Biochemist: The target is a DUF3833 domain-containing protein, with this sequence: MKVERYKKNKPHLDLEKFFSGNITAWGLFEDPFGFVRKRFSCIIKGSWDKKFNTLNIKEDFIYDDGIQETRNWKLIKVSDNRYEGLTDNVIGKAIGYTSGNTFNWKYTFELSLFGRKTRVNFDDWMYLQNNEVIINKAIMRKFGIKLGTVILFYKKN

The starting minibinder has this sequence: GEEELKKKLEEKYEKVKEIVSEQGPEAKEIAEELEEALKDPEENLVEAIVKMFRIHDAVEEEDPEAADKIAKAGRELYNALFALVKYQRENR

This is the structural model for those sequences.
């Protein structure tokens, strides 16, 4: 269902308020049966440019196999509850909406899997728990088939 | 039991292989990699799923009708794969 289901939930999530500054996150990838296949941590630094309504986020990932990856997101706040995001691996743009304590976005993401790039669809949900913590759950699919689930915990420093 | 689920998995893979037999060398190579991954379905679950999708992607631009058939056969293969891995994990 749509993110509006959570509109009465508190505290209210504004991405620019939460993601401005320094954040540490820990995450895992589950296969379709819920078995953990990969774990990772992430150092996140974000900055809000009020003049251009733009949130810039740098994510530095470290995976349990030692691989490291950096992602840079640019999110434009186009209305009180709508964001449009770009990063190198997104096909087109990621479009997302906040409501209450919740943010949802859907996007097609190009991952390097088993030696080749593969486009997958993410249905990605963030739930603000308090002003310092987000729980994030994203389901990865291709052609409607679940490939797995990514779960992250974000903590503001 | 497990033997019947393995046989069903093989039958669904053979349907994919049959469609791929009419396609180019990239799709055929990926199908061979999928067959190898299916020898250890529990360990290679995610790899097998991804390789099934790569077969579809390799065919789609040049033969959309074959790609549609691969998508349908791939869903059946996915269901057989899921059933076998579920059995293996529940009977560990």
């Amino acid at each position: 269902m749509k993110v509006e289901r959570y509109k009465k939930n508190k505290p209210h999530l504004d991405l620019e308020k939460f993601f401005s500054g320094n954040i540490t996150a820990w995450g895992l990838f589950e296969d379709p049966f819920g078995f953990v296949r990969k774990r990772f941590s992430c150092i996140i630094k974000g900055s809000w440019d009020k003049k251009f309504n733009t949130l810039n986020i740098k994510e530095d990932f470290i995976y349990d196999d030692g691989i490291q990856e950096t992602r840079n997101w640019k999110l434009i706040k186009v209305s009180d509850n709508r964001y449009e995001g770009l990063t190198d691996n997104v096909i087109g743009k990621a479009i997302g909406y906040t409501s209450g304590n919740t943010f949802n976005w859907k996007y097609t993401f190009e991952l390097s899997l088993f030696g080749r790039k593969t486009r997958v669809n993410f249905d990605d949900w963030m739930y603000l728990q308090n002003n310092e913590v987000i729980i994030n759950k994203a389901i990865m699919r291709k052609f409607g088939i679940k490939l797995g689930t990514v779960i992250l915990f974000y903590k503001k420093n | 039991g497990e033997e019947e689920l393995k046989k069903k998995l093989e039958e669904k893979y053979e349907k994919v292989k049959e469609i791929v037999s009419e396609q180019g060398p990239e799709a055929k190579e990926i199908a061979e990699e999928l067959e190898e991954a299916l020898k250890d379905p529990e360990e290679n679950l995610v790899e097998a799923i991804v390789k099934m999708f790569r077969i579809h992607d390799a065919v789609e631009e040049e033969d959309p009708e074959a790609a549609d058939k691969i998508a349908k056969a791939g869903r059946e293969l996915y269901n057989a794969l899921f059933a076998l891995v579920k059995y293996q994990r529940e009977n560990r």

Structural biologist: Every structure and binding outcome here is computed, and none is measured.

Biochemist: The first mutant is H56Y, in the binder's helix 3. The starting design has no reliable placement on the target, so H56 has no contacts to describe. Does the substitution reduce predicted affinity?

Structural biologist: No, it raises predicted affinity greatly. The binder now adopts a defined pose, with Y56 against the target's K142 and F143. The larger ring probably covers the lysine's hydrocarbon stem and the phenyl ring better. This becomes the baseline.

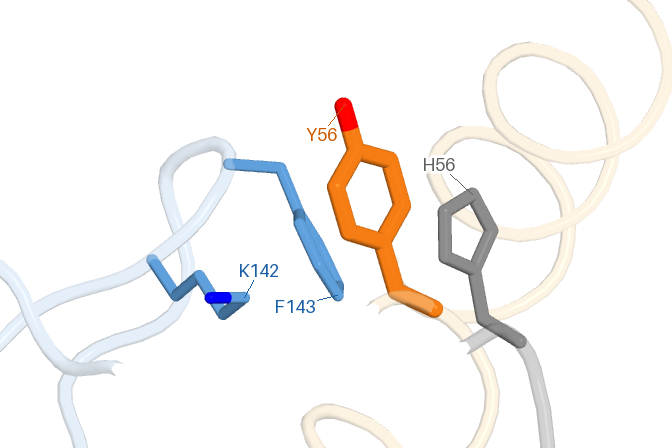
H56Y, with the old side chain gray, the new one orange, and target residues K142 and F143 blue. These views use one predicted model apiece and draw its polar contacts as dashes; some don't hold up in repeat predictions, and the text doesn't count them.

Biochemist: Binder R75, in helix 4, lies against the target's F143 and I145 and hydrogen-bonds to the F143 backbone. What does R75F do to predicted affinity?

Structural biologist: It reduces it sharply in the prediction, leaving no dependable pose. A rigid, bulky ring may fit this spot poorly. R75 stays.

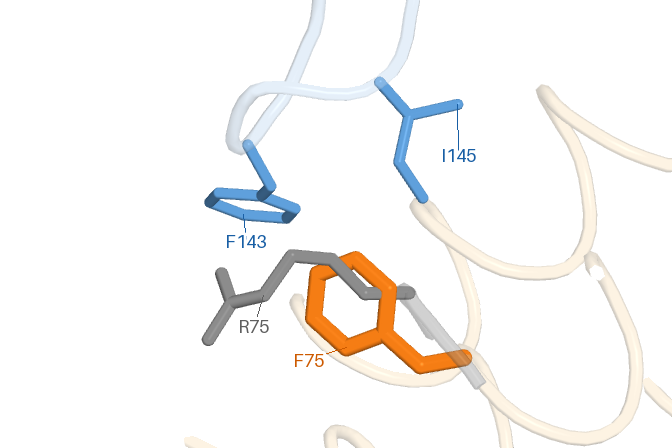
R75F beside target residues F143 and I145.

Biochemist: Binder D57, in helix 3, forms a salt bridge with the target's K142 and a hydrogen bond to its R119 backbone. Is D57Q a predicted improvement over the baseline?

Structural biologist: No, it's a large step backward in predicted binding, and the binder's placement becomes uncertain. Glutamine is neutral and longer, so it cannot form the salt bridge and may misplace the hydrogen bond. D57 stays.

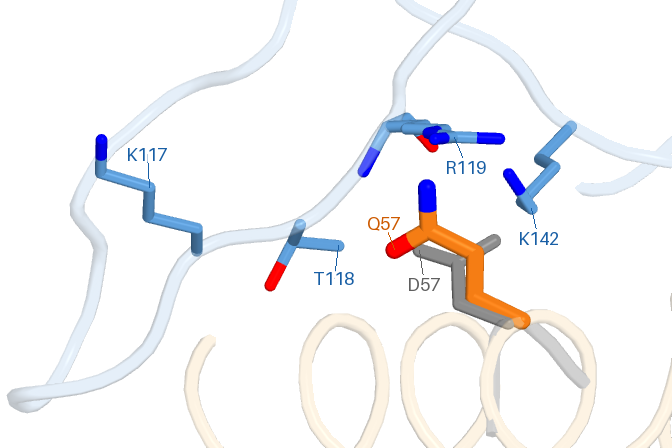
D57Q overlaid on the baseline pose, with target residues K117, T118, R119 and K142.

Biochemist: Binder I49, also in helix 3, touches the target's P32 and L147. Does I49Y reduce predicted affinity?

Structural biologist: Yes, predicted affinity falls steeply, and no convincing complex emerges. The space probably suits a compact nonpolar side chain better than a long ring tipped with a hydroxyl. I49 stays.

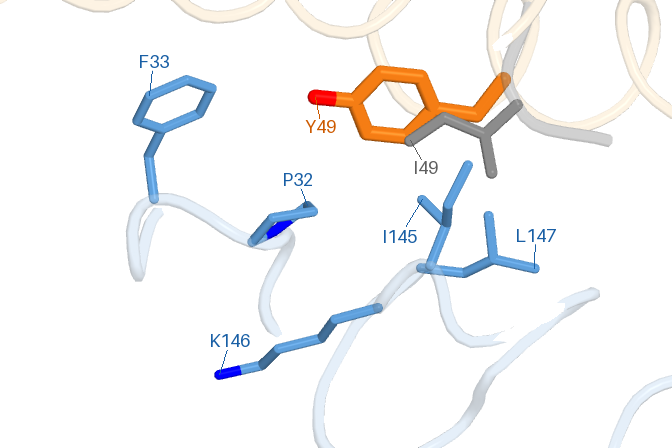
I49Y among target residues P32, F33, I145, K146 and L147.

Biochemist: One turn along, binder F53 nestles among the target's T118, V120, R141, K142, F143, I145 and L147. What does F53M do?

Structural biologist: It greatly reduces expected affinity, and the pose is no longer well defined. Methionine is hydrophobic too, but its thin, flexible chain presumably cannot fill this site as a broad ring does. F53 stays.

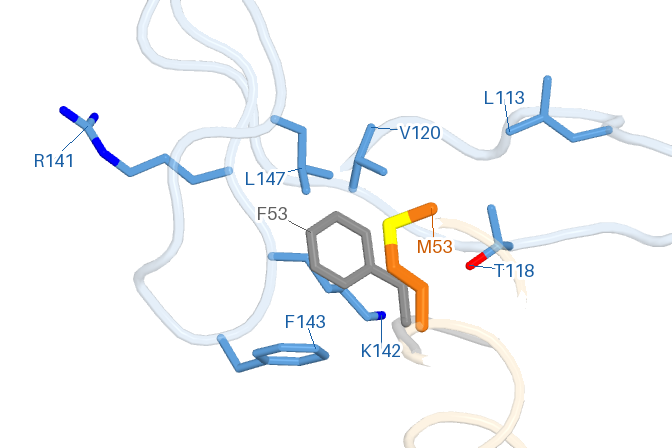
F53M with target residues including T118, V120, F143 and L147.

Biochemist: In helix 3, binder K51 sits near the target's similarly charged R116. In helix 4, binder F82 rests on the target's P32 and F33. Is K51R with F82M an improvement?

Structural biologist: Yes, an improvement in predicted binding. R51 hydrogen-bonds to the target's F114 backbone, though it remains near R116, and M82 retains the P32 and F33 contacts. Binder V46 also gains contact with target R37. Arginine's reach may help, as may methionine's flexibility, but their contributions cannot be separated. Both join H56Y in the baseline.

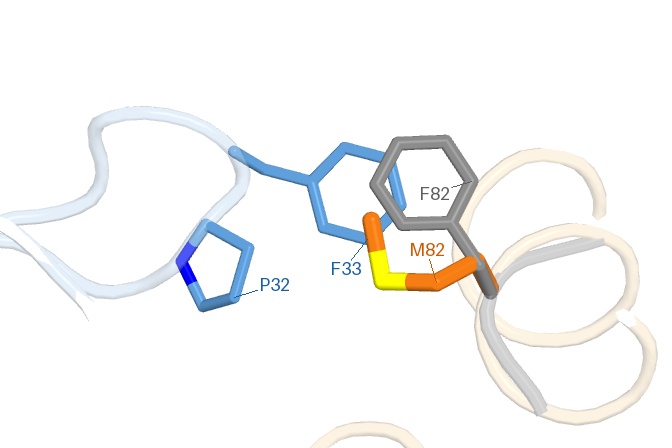
F82M beside target residues P32 and F33.

Biochemist: Binder I70, in helix 4, makes no consistent contact with the target. Does I70A reduce predicted affinity?

Structural biologist: No, it leaves predicted affinity about as is. A70 has no lasting contact either, which probably explains the tolerance. Elsewhere, binder D57 gains a hydrogen bond to target T118, and binder D57 and E60 form salt bridges with target R119, without evident benefit. The baseline keeps I70.

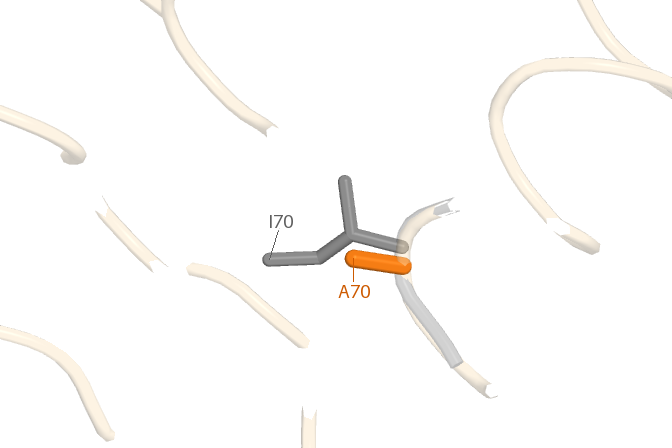
I70A, with no target residue close enough to be drawn.

Biochemist: Binder Y56 lies against the target's K142 and F143. What does the reversal, Y56H, do in this baseline?

Structural biologist: It reduces predicted affinity markedly. H56 still touches F143 but loses K142. Binder R54 gains hydrogen bonds to the target backbone at L113 and R116, while binder I30, V46 and R51 lose their interactions with target R116, R37 and F114, respectively. Tyrosine's wider coverage seems to steady the interface well beyond its own site, and Y56 stays.

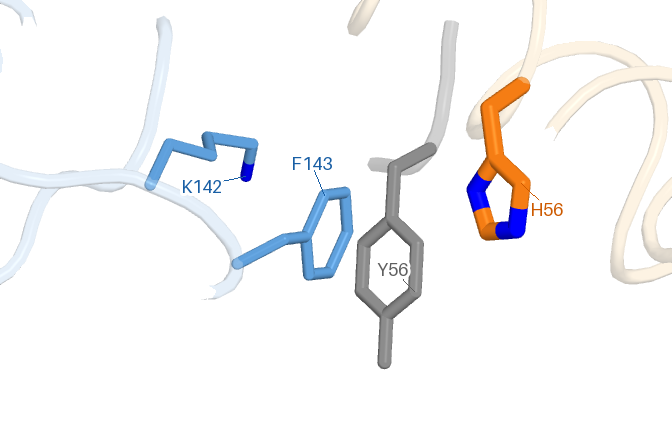
Y56H beside target residues K142 and F143.

Biochemist: Binder R54, in helix 3, leans on the target's R116 and hydrogen-bonds to its K117 backbone. Is R54Q an improvement over the baseline?

Structural biologist: Yes, modelled binding improves. Q54 touches the target's R116 and T118 and hydrogen-bonds to T118 and the L113 backbone. A neutral amide can both donate and accept hydrogen bonds, and probably suits this positively charged stretch better than arginine. R54Q enters the baseline.

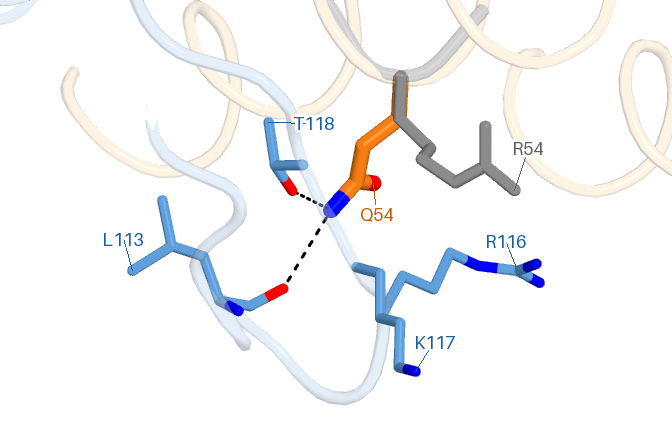
R54Q with target residues L113, R116, K117 and T118.

Biochemist: Back to binder R75, which contacts the target's F143 and I145 and bonds to the F143 backbone. Does R75K reduce predicted affinity?

Structural biologist: No, computed affinity is about the same. K75 preserves those interactions, presumably because lysine also offers a flexible hydrocarbon stem ending in a hydrogen-bond donor. The baseline keeps R75.

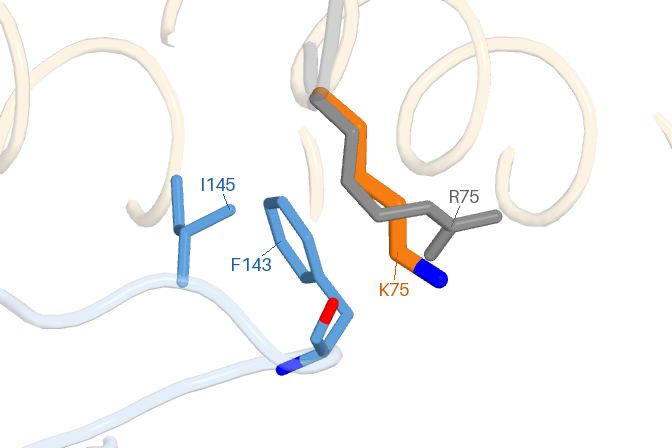
R75K beside target residues F143 and I145.

Biochemist: Binder K6, in helix 1, has no persistent partner on the target. What does K6E do?

Structural biologist: It leaves predicted affinity essentially alone. E6 finds no partner either, so the charge reversal is probably too remote to matter. It isn't carried forward.

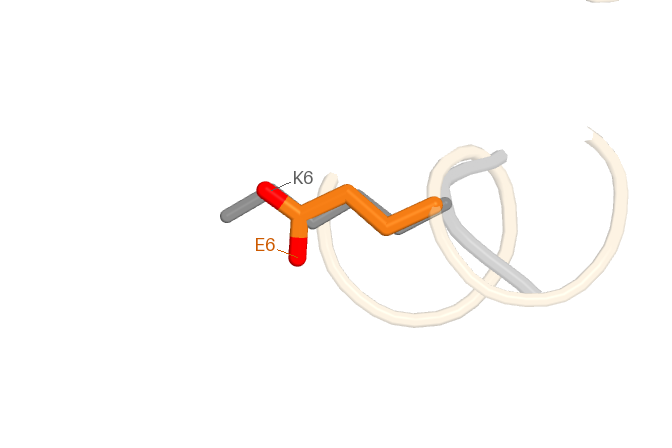
K6E, with no target residue near enough to show.

Biochemist: Binder K86, in helix 4, rests against the target's F33. Is K86L an improvement?

Structural biologist: No, predicted binding is on par. L86 also touches F33, suggesting that the ring needs only a hydrocarbon surface, which either side chain supplies. K86 stays.

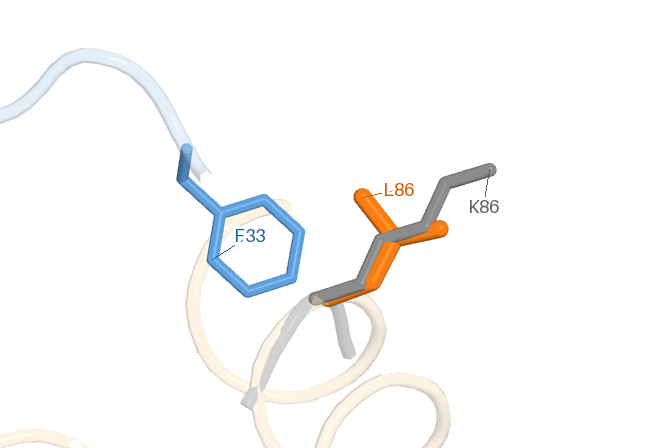
K86L beside target residue F33.

Biochemist: Binder D57 pairs with the target's K142, touches its R119 and bonds to that residue's backbone. Binder M82 covers the target's P32 and F33. Do D57E and M82N together reduce predicted affinity?

Structural biologist: Yes, the predicted loss is large. E57 keeps the salt bridge but loses R119, and N82 retains only F33. Binder V46, I49 and V50 lose contact with target F29, P32 and L147, respectively, although binder V46 and R51 now lie against target D31 and F114. Glutamate may be too long, as glutamine may have been, and asparagine may be too polar for its patch. Either or both could be responsible, and neither is kept.

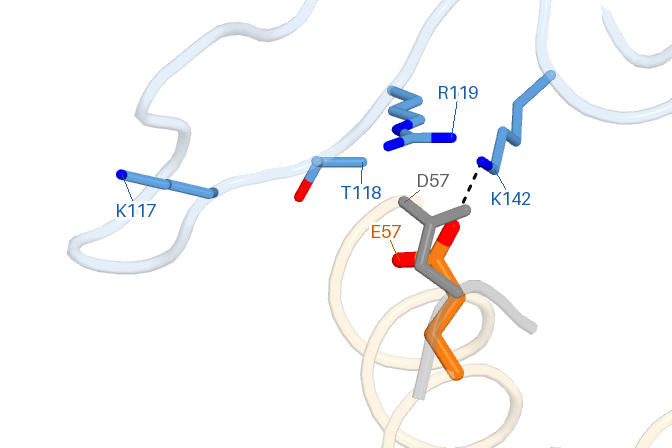
D57E with target residues K117, T118, R119 and K142.

Biochemist: Binder E47, in helix 3, touches the target's F114. What does E47L do?

Structural biologist: It leaves expected affinity roughly unchanged. L47 touches the same ring, so a more hydrophobic side chain apparently adds little here. E47 stays.

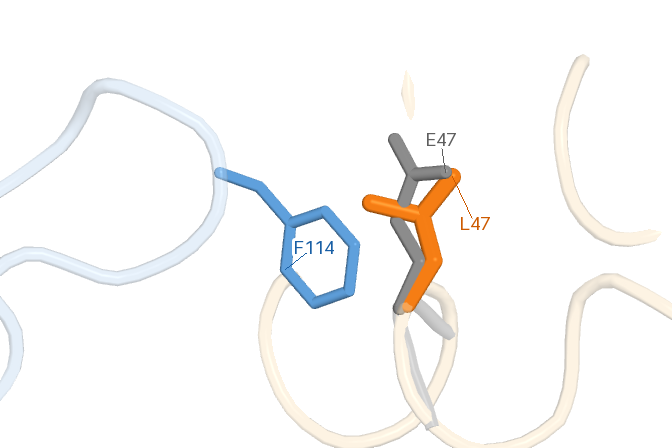
E47L beside target residue F114.

Biochemist: So binder E47 still meets target F114, while binder R75 meets target F143 and I145 and bonds to the F143 backbone. Is E47A with R75V an improvement?

Structural biologist: No, it's predicted to be on par. A47 still reaches F114, while V75 keeps only I145. Unless the substitutions offset each other, the charge and hydrogen bond at position 75 are dispensable. That points to the ring's bulk or shape as the trouble with R75F, though that mutant had an earlier baseline. Neither substitution is kept.

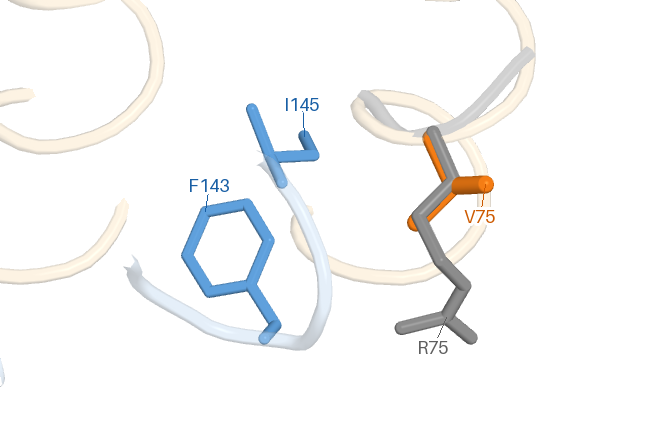
R75V beside target residues F143 and I145.

Biochemist: Binder E42 lies in a loop, where its backbone hydrogen-bonds to the target's R37. Does E42I reduce predicted affinity?

Structural biologist: Yes, it reduces predicted affinity severely. I42 has no stable target contact, and the binder shifts position. Binder E29 and I30 part from target R116, and binder L45 from target D31. Binder R51 now leans on R116, and binder Q54 and D57 hydrogen-bond to the target's K117 backbone and T118, respectively, without making up the loss. Since the original bond came from the backbone, the contacts don't fully explain this. Isoleucine's branching may alter the loop, or the negative charge near R37 may matter. E42 stays.

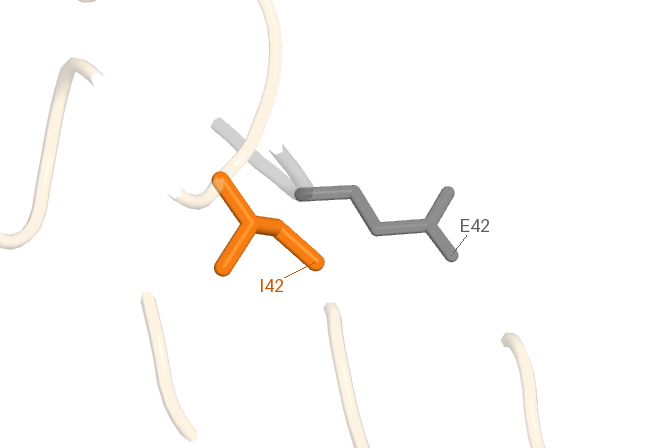
E42I with the two binders overlaid and no target residue close enough to be drawn.

Biochemist: Which design is best overall?

Structural biologist: The one carrying K51R, R54Q, H56Y and F82M. It is predicted to bind far better than the start, with a confidently modelled interface. Its sequence is: GEEELKKKLEEKYEKVKEIVSEQGPEAKEIAEELEEALKDPEENLVEAIVRMFQIYDAVEEEDPEAADKIAKAGRELYNALMALVKYQRENR

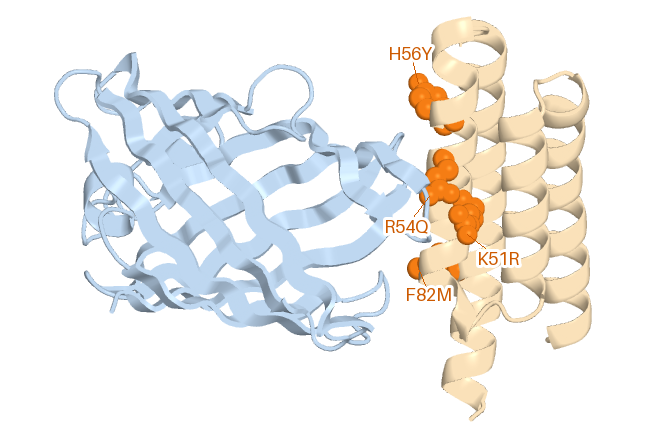
The whole final complex, with the target pale blue, the binder pale orange, and side chains that differ from the start as orange spheres.

Biochemist: What does this target want from a binder?

Structural biologist: The predictions favor a hydrophobic face on helix 3, laid against the target's strands. It centers on aromatic F53 and Y56, with aliphatic V46, I49 and V50 alongside. At the positively charged rim, they favor short, acidic D57 facing target K142 and neutral Q54 bonding to target T118 and L113. Binder E29 and E33 pair with target R116, and the backbone at binder E42 and E43 holds target R37.

On helix 4, binder Y78 meets target I145, and binder M82, V85, K86 and R89 gather around target F33. Binder M82 and R51 are supported only as a pair. Binder positions 6, 47, 70 and 86 tolerate the substitutions tried, and 75 accepts lysine or, alongside E47A, valine.

The predictions argue against tyrosine at 49, phenylalanine at 75, methionine at 53, histidine at 56 and isoleucine at 42. They also disfavor glutamine at 57, or glutamate there together with asparagine at 82.